Researcher: What is the target, and where does the binder sit on it?

Modeller: It is a bacterial toxin of the death-on-curing family, from a type II toxin-antitoxin system. The site is mostly helical, with a stretch rich in acids and glutamines beside a patch of leucines. Nothing here is measured in a lab: the structures are computed, and each effect is judged from the predicted interface.

Researcher: The target sequence is: MTYTYLTVEQVLEIHSDQIKQTGGSPGIIAMGALESALARPRLGYYHSLIEEATAFLESLATNHPFLDGNKRVAFLATDLFLRLNGFSINCDADEANRFIRNILEDRQDRFDRVRNWLKAHVVPTPS

The starting design, a 63-residue minibinder, is: MSDEELELAPIKEEVAKRIQEKLNGNVEEILTMLRERRKDGTSDVYALVLDKDGRIRFFRIRV

Computed backbone of the complex, before any changes:
């Protein structure tokens, strides 16, 4: 099973773009938190692209690697990961924002809630 | 601005222009761009774009 994964440098580039667009504070609070989020999908506990994307999204959103932009980076990096592997998240930006906010506000069954949301919204990338 | 940011700005401007052309101006926001350098000196730029209909569009553009 050979998925295409993002690198630390690529996620940092996504973050830099978001800060440039929004005017938020640049900065990495915890490089280890970012590295952990990127490593988690590869630990061998996950059995599908959806589950790996779930682990990636949850870790980026909750590990708080950056000073600003963690939620938006978590969503965009996960969507890019999926698209590099032939899938995409089918929702609008407002729905995405509500989903990420809900995940952060409630810890109960978070992995399962993220996985179920992704299963409902992930589709093959249109040609 | 870092040297890397100065190098990337012209590339990202060109990709943004091509995206505007591909969507006939139906661009609300370019959400992010991600450059992958190739061994031959060219780059692939992956872009996520919010269109004015609220859809997220994806482009891979070689520069």
């Amino acid at each position: 099973m050979t998925y295409t994964y993002l690198t630390v440098e690529q996620v940092l580039e996504i973050h830099s773009d978001q800060i440039k667009q929004t005017g938020g504070s640049p900065g990495i609070i915890a490089m280890g938190a970012l590295e952990s989020a990127l490593a988690r999908p590869r630990l061998g506990y996950y059995h599908s692209l959806i589950e790996e994307a779930t682990a990636f999204l949850e870790s980026l959103a909750t590990n708080h690697p950056f000073l600003d932009g963690n939620k938006r980076v978590a969503f965009l990096a996960t969507d890019l990961f999926l698209r590099l592997n032939g899938f995409s998240i089918n929702c609008d930006a407002d729905e995405a924002n509500r989903f990420i906010r809900n995940i952060l506000e409630d810890r109960q069954d978070r992995f399962d809630r993220v996985r179920n949301w992704l299963k409902a919204h992930v589709v093959p990338t249109p040609s | 601005m870092s040297d890397e940011e100065l190098e990337l700005a012209p590339i990202k401007e060109e990709v943004a222009k091509r995206i505007q052309e591909k969507l006939n101006g139906n661009v609300e926001e370019i959400l992010t761009m991600l450059r992958e350098r190739r061994k031959d000196g060219t780059s692939d730029v992956y872009a996520l774009v919010l269109d004015k209909d609220g859809r997220i569009r994806f482009f891979r553009i070689r520069v």

How do they meet?

Modeller: The binder's first strand makes backbone hydrogen bonds to target Asp17, Gln18 and Gln21. Side chains from its second and third strands rest on the helix carrying target Leu80, Arg83 and Leu84. Each mutant is compared with the parent, meaning the best design so far.

Researcher: Binder Gly54, in the third strand, only grazes target Asp92 and Ala93. What does Gly54→Asn do?

Modeller: Predicted affinity increases, and this mutant becomes the parent. Asn54 forms a backbone-to-backbone hydrogen bond with target Ala93 and also hydrogen-bonds to Asp94, which probably secures this end of the strand. Elsewhere, binder Glu29 gives up a salt bridge with target Arg72 and settles against Gln21.

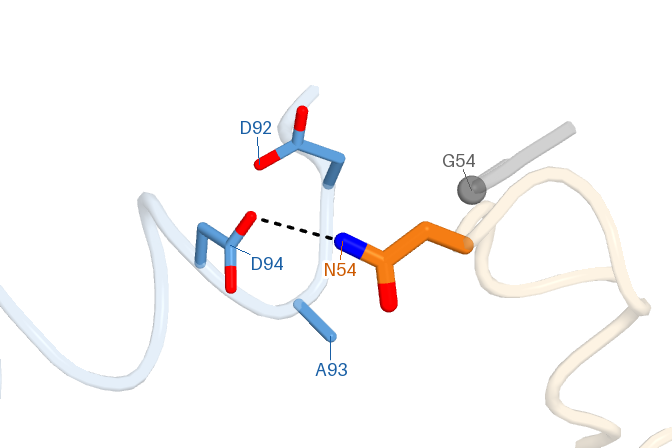
Gly54→Asn beside target Asp92, Ala93 and Asp94, with the old side chain in gray, the new one in orange and target residues in blue. Only one of the repeated predictions is pictured each time, with dashes for its possible hydrogen bonds; the text counts only contacts that most of the models share.

Researcher: Binder Met33 bonds through its backbone to target Asp17, and binder Tyr46, in the second strand, lies against target Leu84. What about Met33→Val with Tyr46→Leu?

Modeller: The pair is expected to hurt, so the parent stays. The mutant has no reliable placement on the target, which leaves no contacts to explain the result, and neither mutation can be blamed individually.

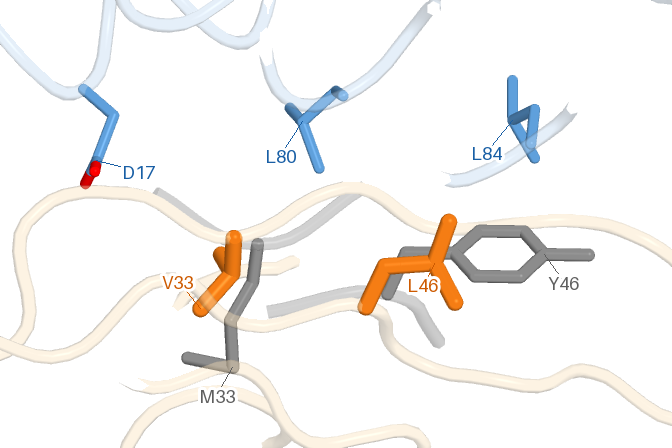
Tyr46→Leu and Met33→Val with target Asp17, Leu80 and Leu84.

Researcher: In the binder's first strand, Thr32 touches target Ile14 and hydrogen-bonds to Asp17. In its third, Ile56 just brushes target Phe75, Asp79 and Arg83. How does Thr32→Tyr with Ile56→Tyr fare?

Modeller: This mutant is expected to be a much stronger binder, and both tyrosines are carried forward. Tyr32 lies against target Ile14 and Asp17, without the old hydrogen bond, while Tyr56 reaches target Phe75, Ala93 and Ala96. Binder Leu48 loses contact with target Leu76, Leu80 and Arg83. The broad rings plausibly cover surface that the smaller side chains leave open, though this mutant alone cannot divide the credit.

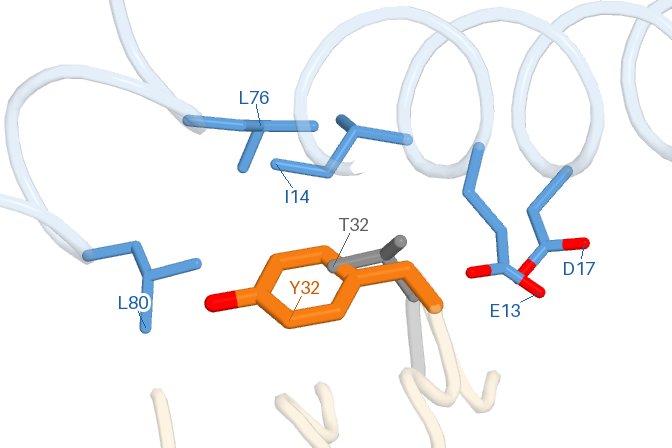
Thr32→Tyr among target Glu13, Ile14, Asp17, Leu76 and Leu80.

Researcher: Binder Arg55, in the third strand, leans on target Asp92. What happens with Arg55→Leu?

Modeller: Predicted affinity is about the same, and the parent keeps arginine. Leu55 hardly reaches Asp92, suggesting that this contact contributes little, despite the opposite charges of arginine and aspartate.

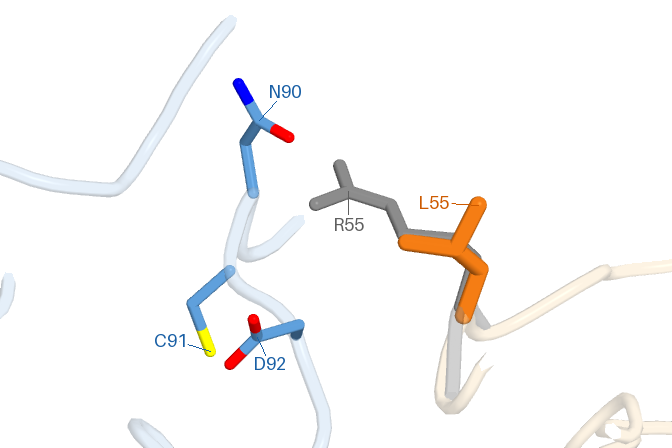
Arg55→Leu near target Asn90, Cys91 and Asp92.

Researcher: Binder Tyr46 sits on target Leu84, and binder Tyr56 on target Phe75, Ala93 and Ala96. What of Tyr46→Val with Tyr56→Ile?

Modeller: The combination is strongly disfavored by the calculation and is dropped. Val46 has no consistent contact with the target, and Ile56 only skims target Cys91. Both side chains seem too short to span the gap, but either mutation could account for the loss.

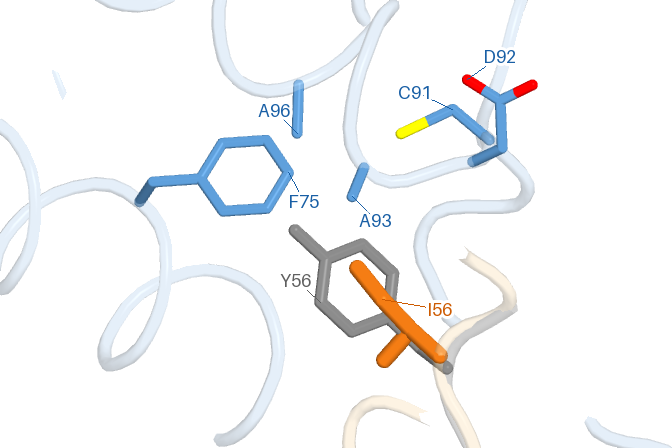
Tyr56→Ile with target Phe75, Cys91, Asp92, Ala93 and Ala96.

Researcher: And Tyr56→Ile alone, replacing the ring that meets target Phe75, Ala93 and Ala96?

Modeller: That is a far poorer predicted binder, so Tyr56 stays. The modelled complex is too uncertain to give contacts. Still, the mutation isolates position 56: even with binder Tyr32 and Tyr46 present, isoleucine cannot stand in for tyrosine, probably because it lacks the ring's reach and flat face.

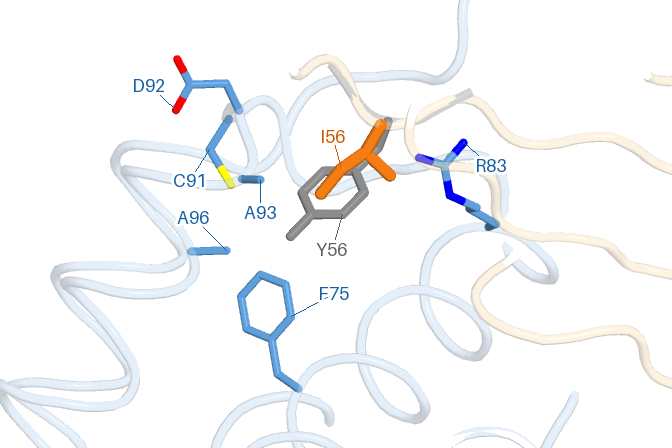
Tyr56→Ile near target Phe75, Arg83, Cys91, Asp92, Ala93 and Ala96.

Researcher: Binder Glu29, in the first strand, rests against target Gln21. What does Glu29→Gln change?

Modeller: It is expected to help, and Gln29 joins the parent. It stays against Gln21 and adds a hydrogen bond to it. An amide can both donate and accept hydrogen bonds, whereas a carboxylate only accepts, so glutamine may pair more readily with the target's own amide.

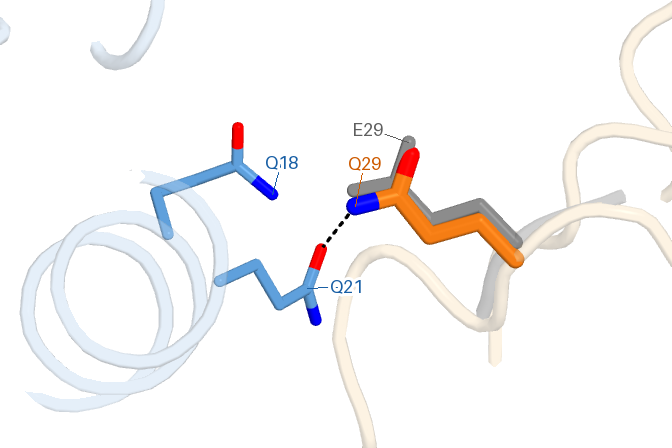
Glu29→Gln beside target Gln18 and Gln21.

Researcher: Binder Met33 has that backbone hydrogen bond to target Asp17. How about Met33→Gln?

Modeller: The calculation has no real preference, so methionine remains. Gln33 makes the same bond, as one might expect when the interaction uses the main chain.

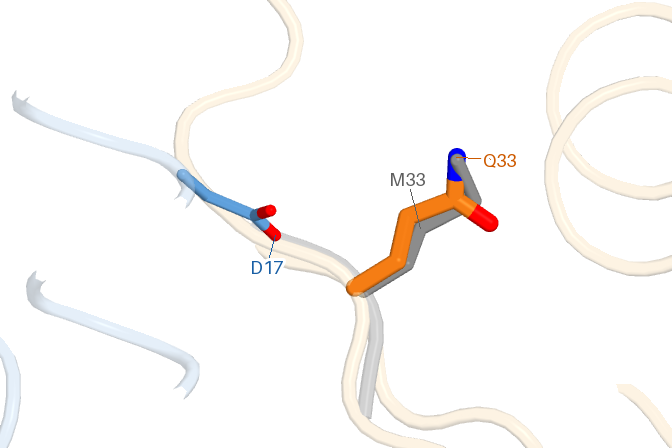
Met33→Gln next to target Asp17.

Researcher: Binder Arg37, further along the first strand, has no lasting contact with the target. What does Arg37→Lys do?

Modeller: It is expected neither to help nor to hurt, and is not kept. Lys37 does not engage the target either, so this looks like one positive side chain replacing another outside the interface.

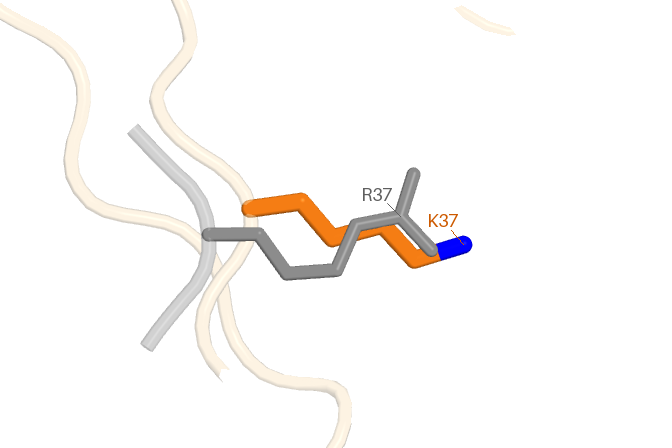
Arg37→Lys, with no target residue near enough to be shown.

Researcher: Binder Ile30 bonds through its backbone to target Gln21, and binder Tyr32 covers target Ile14, Asp17 and Leu80 in this parent. What comes of Ile30→Asn with Tyr32→Met?

Modeller: Predicted affinity decreases sharply, and the parent stands. No trustworthy bound arrangement emerges. Methionine may be a poor substitute for the flat ring, or asparagine may support the strand less well than isoleucine, but the two effects cannot be separated here.

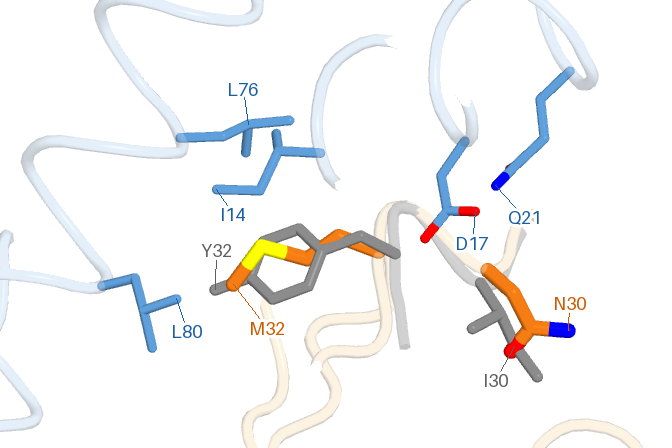
Tyr32→Met and Ile30→Asn with target Ile14, Asp17, Gln21, Leu76 and Leu80.

Researcher: Take Met33→Gln with Lys39→Pro. Binder Met33 bonds to target Asp17, while binder Lys39 sits in a loop with no regular partner on the target.

Modeller: The mutant is a comparable predicted binder, and neither mutation is adopted. Gln33 keeps the backbone bond, and Pro39 gains no stable contact. Binder Tyr46 comes away from target Leu84, which hints that this particular contact is dispensable.

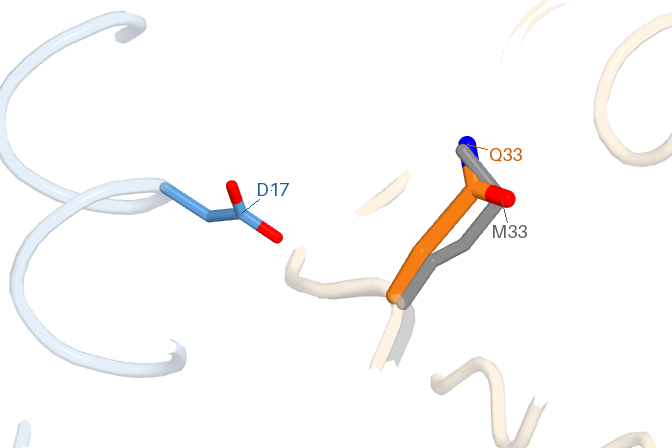
Met33→Gln alongside target Asp17.

Researcher: The backbone of binder Leu31, in the first strand, hydrogen-bonds to target Gln18 and Gln21. What about Leu31→Met?

Modeller: Predicted affinity hardly moves, so leucine stays. Met31 preserves those bonds and touches target Leu76. Meanwhile binder Leu50 meets target Ala93, and binder Tyr56 loses touch with target Phe75 and Cys91. The gains and losses may roughly cancel.

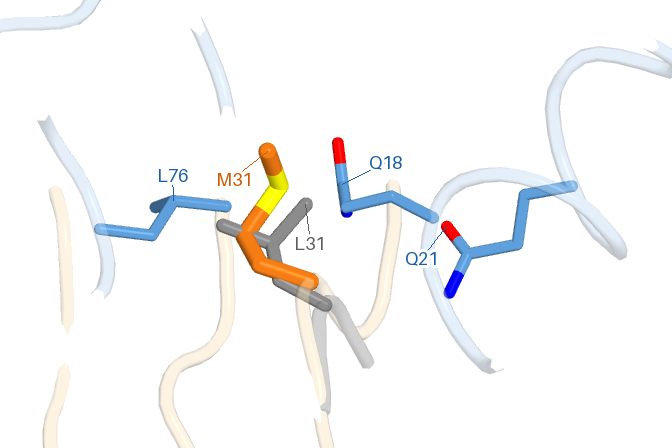
Leu31→Met with target Gln18, Gln21 and Leu76.

Researcher: Binder Tyr32 lies across target Ile14, Asp17 and Leu80. How does Tyr32→Ser fare?

Modeller: It is expected to be a much weaker binder and is set aside. Its position on the target is uncertain, so the reason is an inference. Serine retains a hydroxyl but has no ring to cover the nonpolar Ile14 and Leu80. A need for broad packing would also fit the poorer predictions for designs with threonine or methionine here, although those differ elsewhere too.

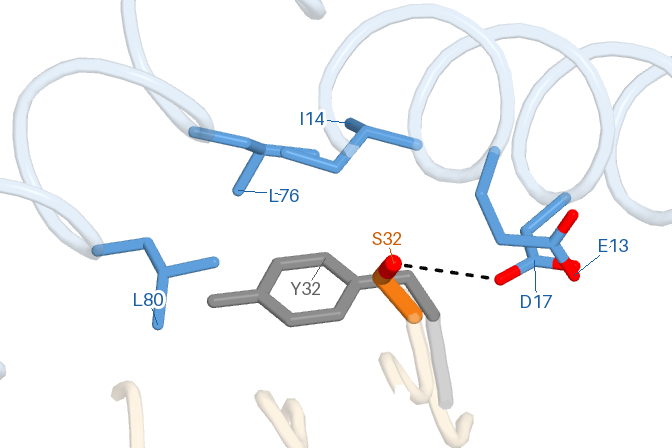
Tyr32→Ser among target Glu13, Ile14, Asp17, Leu76 and Leu80.

Researcher: What if Met33→Gln and Arg37→Lys come together? Binder Met33 has its backbone bond to target Asp17, and binder Arg37 has no persistent contact.

Modeller: The pair is neither favored nor disfavored by the calculation, and the parent is unchanged. Gln33 holds the bond and Lys37 remains unengaged, just as in the single mutants.

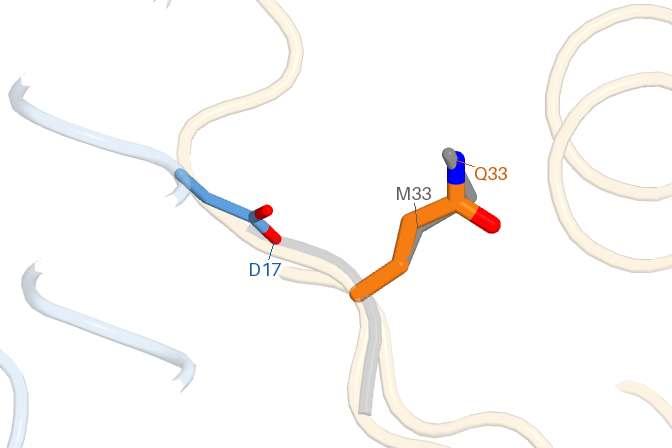
Met33→Gln shown with target Asp17.

Researcher: Binder Phe58, in the third strand, presses against target Leu80 and Arg83. What does Phe58→Met do?

Modeller: It is expected to hurt badly, so phenylalanine is retained. Met58 still meets Arg83 but loses Leu80, and binder Tyr56 slips off target Phe75 and Cys91. The rigid ring probably both covers the leucine and helps hold the strand where Tyr56 can pack fully.

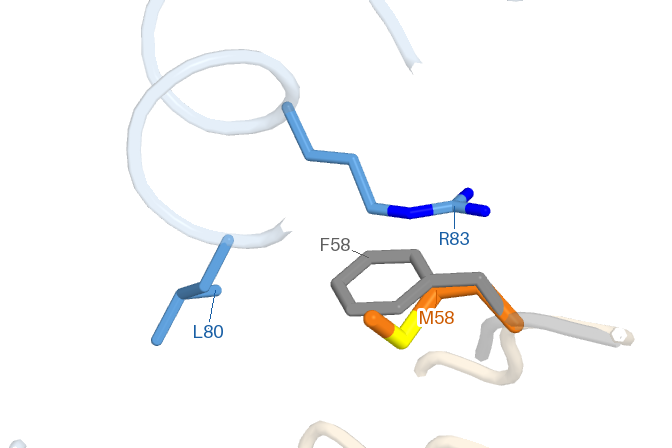
Phe58→Met beside target Leu80 and Arg83.

Researcher: In this parent, binder Tyr56 contacts target Phe75, Cys91, Asp92, Ala93 and Ala96. What about Tyr56→Met?

Modeller: Predicted affinity decreases greatly, and the mutation is not kept. Met56 touches the target's loop residues Cys91 and Asp92, but not the helical Phe75, Ala93 or Ala96. Taken with the isoleucine result, this suggests that being hydrophobic is not enough, and that this surface suits a large aromatic ring.

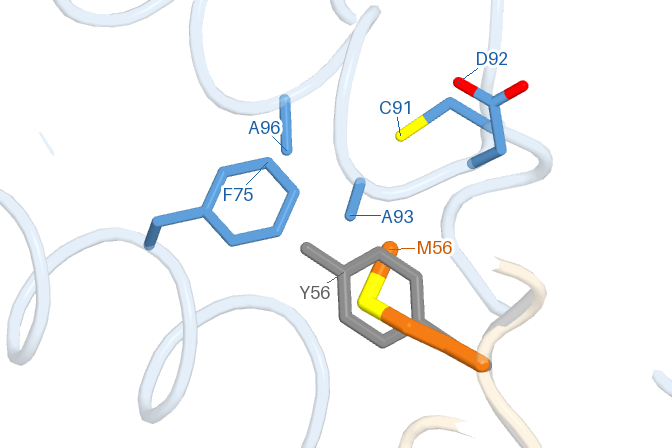
Tyr56→Met with target Phe75, Cys91, Asp92, Ala93 and Ala96.

Researcher: Which design comes out best overall?

Modeller: The one carrying Glu29→Gln, Thr32→Tyr, Gly54→Asn and Ile56→Tyr, a far better predicted binder than the start, with a confidently modelled interface. Its sequence is: MSDEELELAPIKEEVAKRIQEKLNGNVEQILYMLRERRKDGTSDVYALVLDKDNRYRFFRIRV

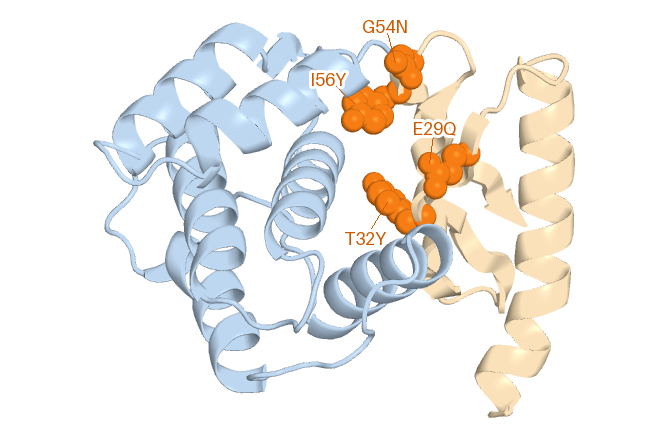
The whole final complex, with the target in pale blue, the binder in pale orange and the side chains that differ from the start as orange spheres.

Researcher: What does this target want from a binder?

Modeller: The predictions favor aromatic side chains on its nonpolar patches: binder Tyr32 over target Ile14 and Leu80, binder Tyr56 against target Phe75, Ala93, Ala96 and the adjoining loop, and binder Phe58 on target Leu80 and Arg83.

Around those rings, they favor hydrogen bonds. The backbone of binder residues 30, 31 and 33 engages target Asp17, Gln18 and Gln21. Neutral amides do well at binder position 29, facing target Gln21, and at binder position 54, facing target Ala93 and Asp94.

Methionine at binder position 31, glutamine at 33, lysine at 37, proline at 39 and leucine at 55 make little computed difference. The thing to avoid, by these predictions, is trading the key rings for smaller or more flexible side chains: serine at 32, isoleucine or methionine at 56, and methionine at 58 are each strongly disfavored.